Researcher: How does a small helical binder cover exposed greasy side chains on a set of strands while satisfying the polar groups between them? That is the problem posed by the FimD/PapC N-terminal domain-containing protein of Providencia hangzhouensis.

The target sequence is: MVGNNVTPGKYFLNLNVGDGFIRNVSIEFKQSNDKKVIACFTKEIVSLIPFNKDTQEKINLSKINDNECIHIDKYINNFSYNVDLSKLTLTLSIPQIYLNSIRLTLASENDWDDCISVL

The starting minibinder, of 64 residues, is: SEMSEENKAIMRENEELERKYGVGAEYKKSPEARRINMEIMRRFNAETLRKHAEYQRQQGAASQ

Predicted structure:
Amino acid sequence: MVGNNVTPGKYFLNLNVGDGFIRNVSIEFKQSNDKKVIACFTKEIVSLIPFNKDTQEKINLSKINDNECIHIDKYINNFSYNVDLSKLTLTLSIPQIYLNSIRLTLASENDWDDCISVL
Amino acid sequence: SEMSEENKAIMRENEELERKYGVGAEYKKSPEARRINMEIMRRFNAETLRKHAEYQRQQGAASQ
């Protein structure tokens, strides 16, 4: 589910991509005119996402102002995000085809599944 | 500046946490780092979370 039920304001949240924690970020949520509150993904925040080279070139952060909100969904398909204020997390859902999969694989918790292989 | 002196100090605490425990997967492997991280996050977000809770009360009980 896309979680956008936060009041407008600046939050300091654990940024995750999938189940891979990146780092803490300061991010502002802004009121939209249609009663939606949307996250303002700045250039700084987007630069932390482990996009692969092709996706980085598509977004082209060098042409984007520091305080501009980037609409990630304009560059990639099936983007969503969820905020959990009880855990103070911001979790991005990004298809693997846009990411540098080596980093996310190393951060995965699927090692237990490998250890429980059948006979 | 728009950031309070308290929040600037909290940001410095976050930087120290990241220097001591790393970031990402390294950071998550330490229960101590996770506990400190959550305390830092709650302190930084205190005012904004208070406003969020008040907004929810107003929506759930707009007329008392």

Modeller: Every structure and binding effect here is computed, not measured.

Researcher: Binder M38, in helix 3, rests against target K87 and L88. What's the binding outcome of M38→E?

Modeller: A predicted improvement, so this mutant becomes the baseline. Glutamate makes no steady target contact. Binder F44 gains packing on target Y11, while binder N14 loses its hydrogen bond to target N24. The added aromatic packing may help, but the cause is unclear.

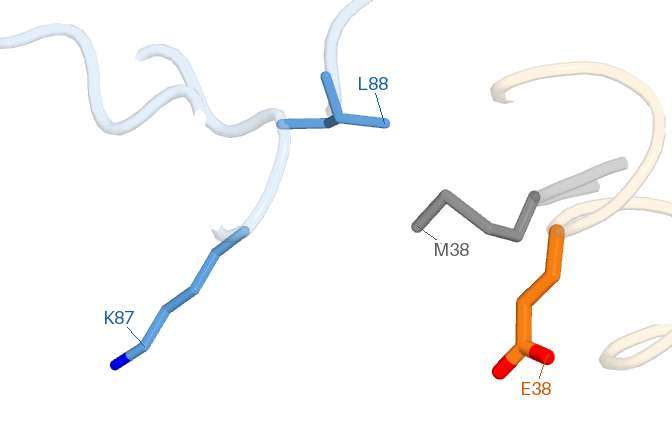
M38→E near target K87 and L88, with the old side chain gray, the new one orange and target residues blue. Each close-up shows one of several predicted models, with close polar atoms joined by dashes; the description keeps to bonds found in a majority of the models.

Researcher: Binder F44, in helix 3, now lies against target Y11 and F12. Does F44→M make the association less stable?

Modeller: Yes, it is predicted to become far less stable, and no reliable bound arrangement emerges. A flexible chain probably cannot replace a flat ring against these aromatics.

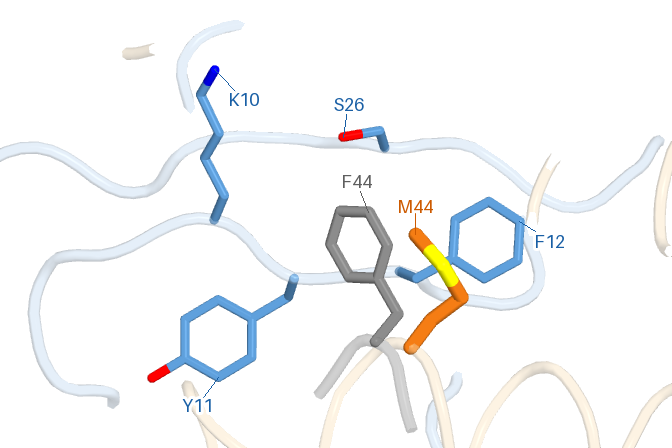
F44→M with target K10, Y11, F12 and S26.

Researcher: Next along that helix, N45 touches target F12 and hydrogen-bonds to its backbone. Gain, loss or no change from N45→Y?

Modeller: A large predicted loss, with the binder's placement uncertain. Tyrosine is probably too bulky to reproduce the small amide's bond to the strand.

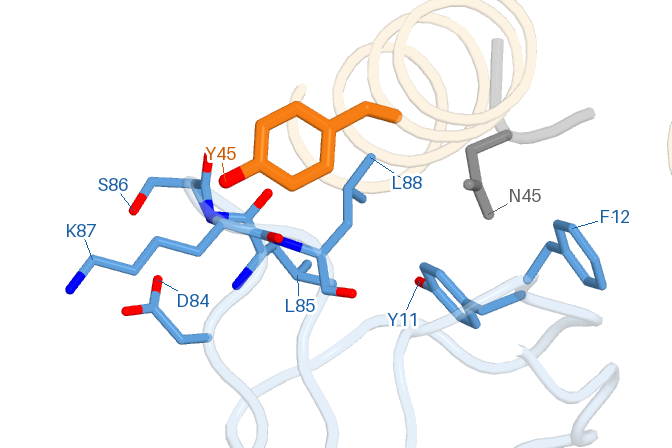
N45→Y laid onto the earlier pose, with target Y11, F12 and D84 through L88.

Researcher: Back at binder F44, against target Y11 and F12, how does F44→L affect binding?

Modeller: A large predicted reduction, without a dependable pose. Leucine is greasy, like methionine, so hydrophobicity alone seems insufficient here.

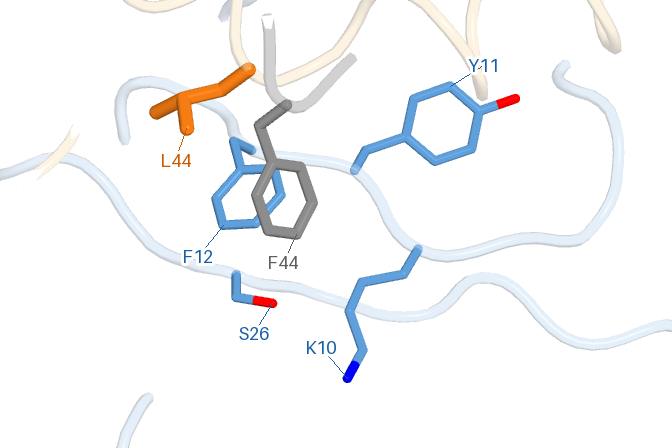
F44→L with target K10, Y11, F12 and S26.

Researcher: Binder S1, at the terminus, hydrogen-bonds to target E28 and, through its backbone, to target K10. Does S1→Y destabilize the complex?

Modeller: Yes, the modelled association is less stable. Tyrosine leans on target K10 but loses both bonds, apparently a poor trade beside charged residues.

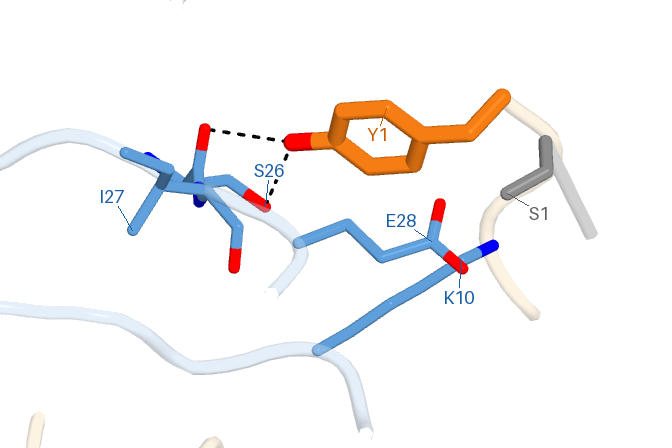
S1→Y with target K10, S26, I27 and E28.

Researcher: Binder N14, in helix 1, contacts target F12. Gain, loss or no change from N14→H?

Modeller: A large predicted gain, and this is the new baseline. Histidine keeps that contact while also packing on and hydrogen-bonding to target N24, although binder Y27 leaves target F21. A ring with polar nitrogens plausibly suits a spot between an aromatic and an amide.

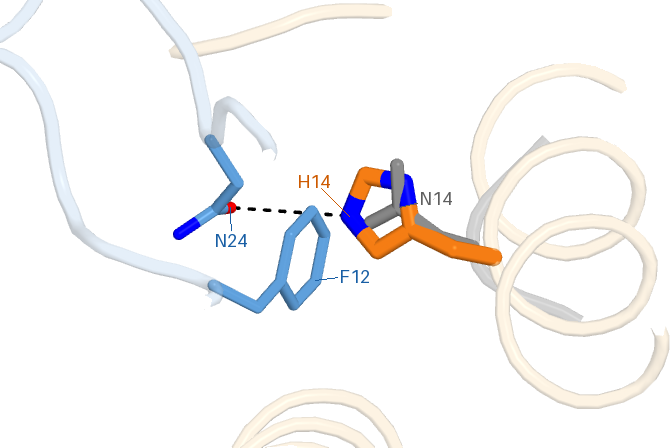
N14→H with target F12 and N24.

Researcher: Binder K51, in helix 3, only grazes target T7. What's the outcome of K51→M?

Modeller: A large reduction in predicted binding. Methionine finds no lasting partner. Binder R42 gains contacts with target S86 and L88, binder N45 shifts its packing from target F12 to Y11, and binder L49 leaves target L85 and L88. The harm may be indirect, through how the helix sits.

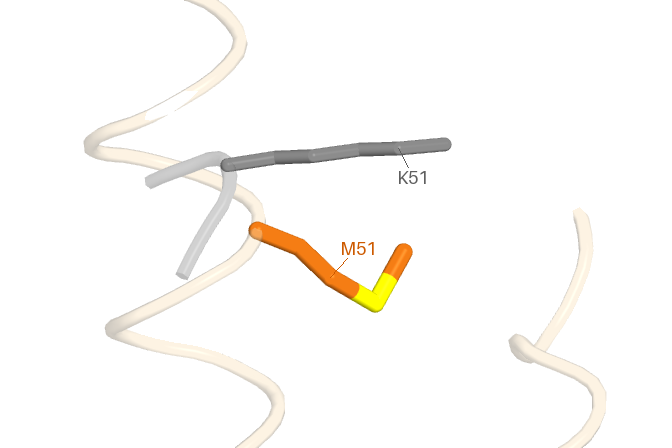
K51→M, with the old binder laid onto the new pose and no target residue near enough to draw.

Researcher: Beside it, H52 packs against target L85 and hydrogen-bonds to the backbone of target N5. Does H52→Y make the association less stable?

Modeller: Yes, stability is predicted to fall. Tyrosine trades those contacts for target T7 and P8. Binder E38 and R42 reach target L88, but binder N45 and L49 change as with K51→M. The larger ring may not fit where histidine bonds.

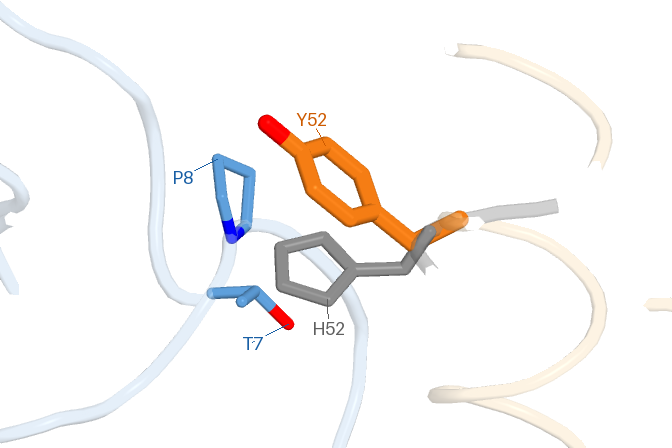
H52→Y with target T7 and P8, the old binder laid onto the new pose.

Researcher: Binder G24, in the loop before helix 2, brushes target F21 and I22. Gain, loss or no change from G24→R?

Modeller: A large computed loss. Arginine only skims those residues and target A107, while binder H52 loses its bond to target N5. The loop may need glycine's backbone freedom, though the contacts don't establish that.

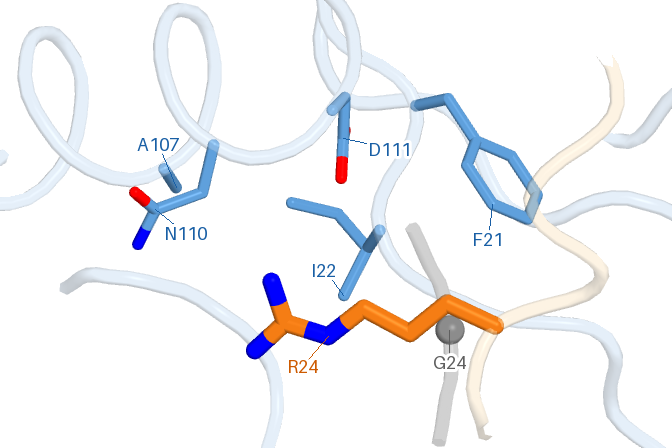
G24→R with target F21, I22, A107, N110 and D111.

Researcher: Binder M3, near the terminus, has only slight contact with target K10 and S26. What does M3→L do to binding?

Modeller: No meaningful shift is predicted, so the baseline keeps methionine. Leucine settles against target K10, but that peripheral contact seems worth little.

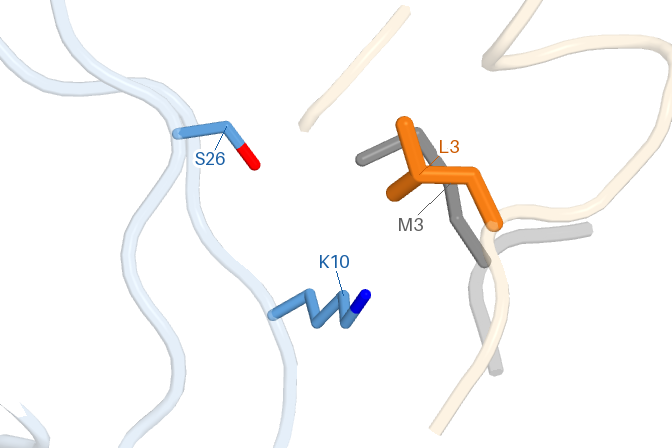
M3→L with target K10 and S26.

Researcher: Binder M41, in helix 3, nestles among target F12, L13, N14 and L88. Is the complex less stable with M41→L?

Modeller: Yes, far less in the prediction. Leucine retains only target F12 and L88, and the binder shifts. Binder S1, I40 and F44 lose contacts with target K10, F12 and Y11, respectively. The shorter, branched chain probably fills this space poorly.

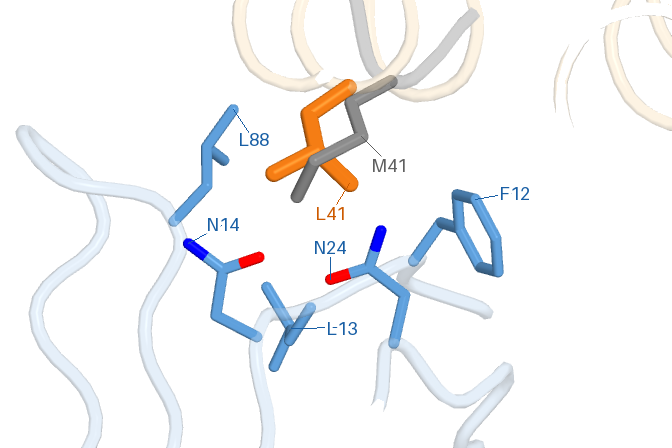
M41→L with target F12, L13, N14, N24 and L88.

Researcher: Returning to binder M3, lightly touching target K10 and S26: gain, loss or no change from M3→W?

Modeller: A predicted loss. Tryptophan covers target K10, S26 and I27, and binder S1 and E2 add bonds to target K10, but binder M11 comes off target F12. Bulk at the edge may cost more central packing.

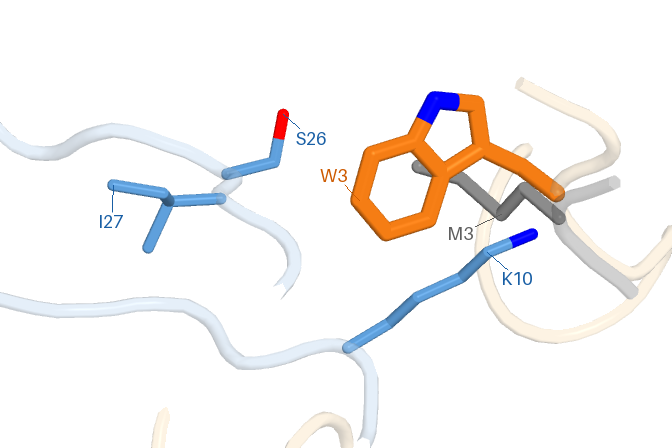
M3→W with target K10, S26 and I27.

Researcher: With binder F44 lying against target Y11 and F12, what's the binding outcome of F44→H?

Modeller: A large predicted reduction. Histidine keeps target F12 but misses Y11, and binder I40 loses target F12. Together with the methionine and leucine mutants, this suggests a need for both a ring and a broad nonpolar face.

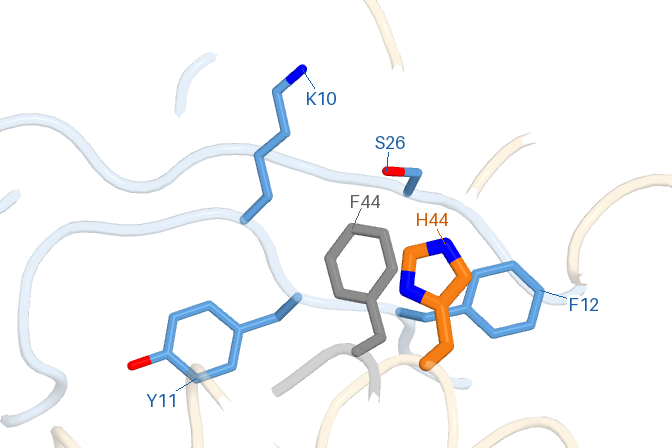
F44→H with target K10, Y11, F12 and S26.

Researcher: Binder M41 sits among target F12, L13, N14 and L88. Does M41→R weaken the association?

Modeller: Yes, greatly, as modelled. Arginine keeps those partners, adds target N24 and bonds to the backbone of target K87 and L88. Binder Y27 trades its bond to target N24 for packing on F21, while binder S1 and F44 lose contacts as with leucine. Burying a charge is probably costly, so length alone is not enough.

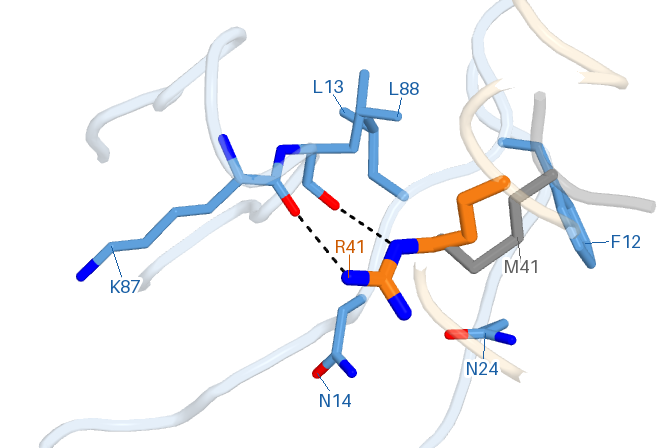
M41→R with target F12, L13, N14, N24, K87 and L88.

Researcher: Binder A25, in helix 2, just reaches target F21 and W112. Gain, loss or no change from A25→G?

Modeller: Essentially no predicted change, and alanine stays. Glycine only grazes target F21, suggesting that the methyl group contributes little.

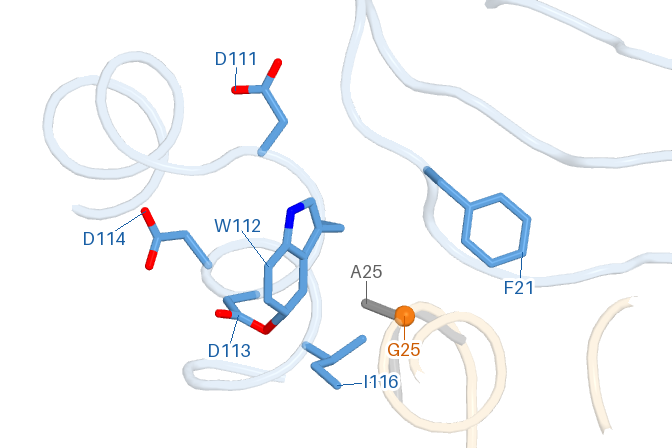
A25→G with target F21, D111, W112, D113, D114 and I116.

Researcher: In the same helix, K28 lies against target F21. What's the outcome of K28→D?

Modeller: A large drop in predicted binding, although aspartate still contacts target F21 and binder Y27 joins it. Lysine's long hydrocarbon stem or positive charge may matter, but this edit removes both.

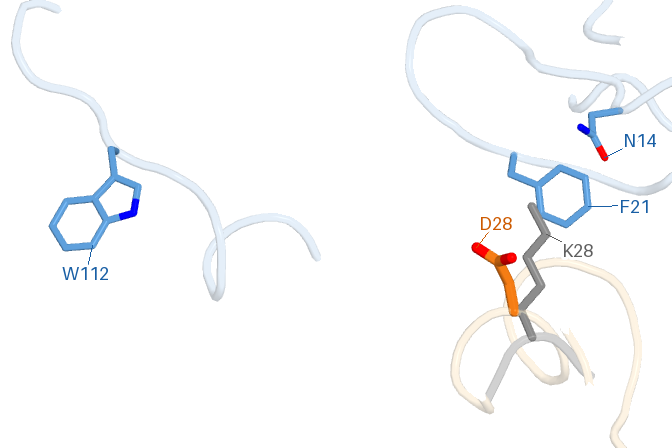
K28→D with target N14, F21 and W112.

Researcher: At that same binder K28, against target F21, does K28→Y make the association less stable?

Modeller: Yes, it is expected to be far less stable. Tyrosine keeps target F21 and adds a hydrogen bond to target N14, so contacts don't explain the decline. Both replacements lack lysine's charge and flexibility, and either could matter.

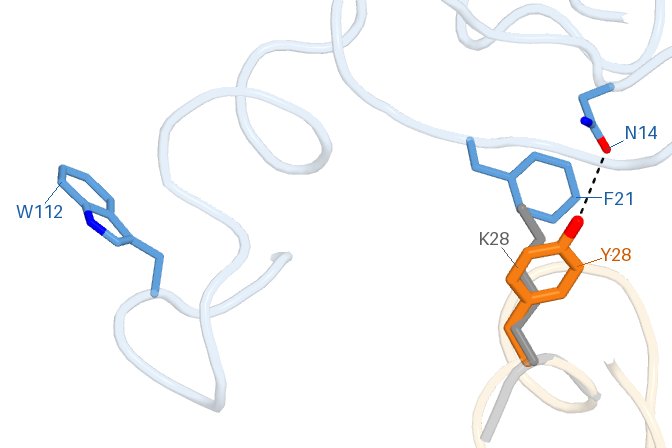
K28→Y with target N14, F21 and W112.

Researcher: Which design comes out best overall?

Modeller: The one carrying N14→H/M38→E, with a confidently modelled interface and far better predicted binding than the start.

Its sequence is: SEMSEENKAIMREHEELERKYGVGAEYKKSPEARRINEEIMRRFNAETLRKHAEYQRQQGAASQ

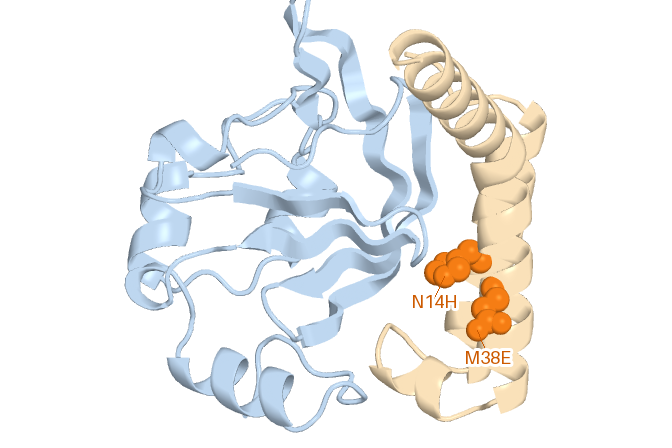
The final complex, target pale blue and binder pale orange, with the changed side chains as orange spheres.

Researcher: What does this target want from a binder?

Modeller: The predictions favor a close-fitting surface around target F12, formed by binder M11, H14, I40, M41, F44 and N45. They favor phenylalanine at binder position 44, an unbranched, uncharged chain at 41, a small amide at 45 to bond the strand backbone, and histidine at 14 to reach target N24.

Around that core, they favor keeping binder S1, G24, K28, K51 and H52, with glutamate preferred to methionine at 38. Binder E18's salt bridge to target R23, T48's bond to the backbone of target K10 and L49's packing on target L85 and L88 also appear, though no edit tests them directly. Binder positions 3 and 25 tolerate the modest edits tried.

They disfavor a buried charge at binder position 41 and large aromatics at 1, 3, 28, 45 and 52. Extra contacts often accompany weaker predicted binding, so judge a new side chain also by what it displaces.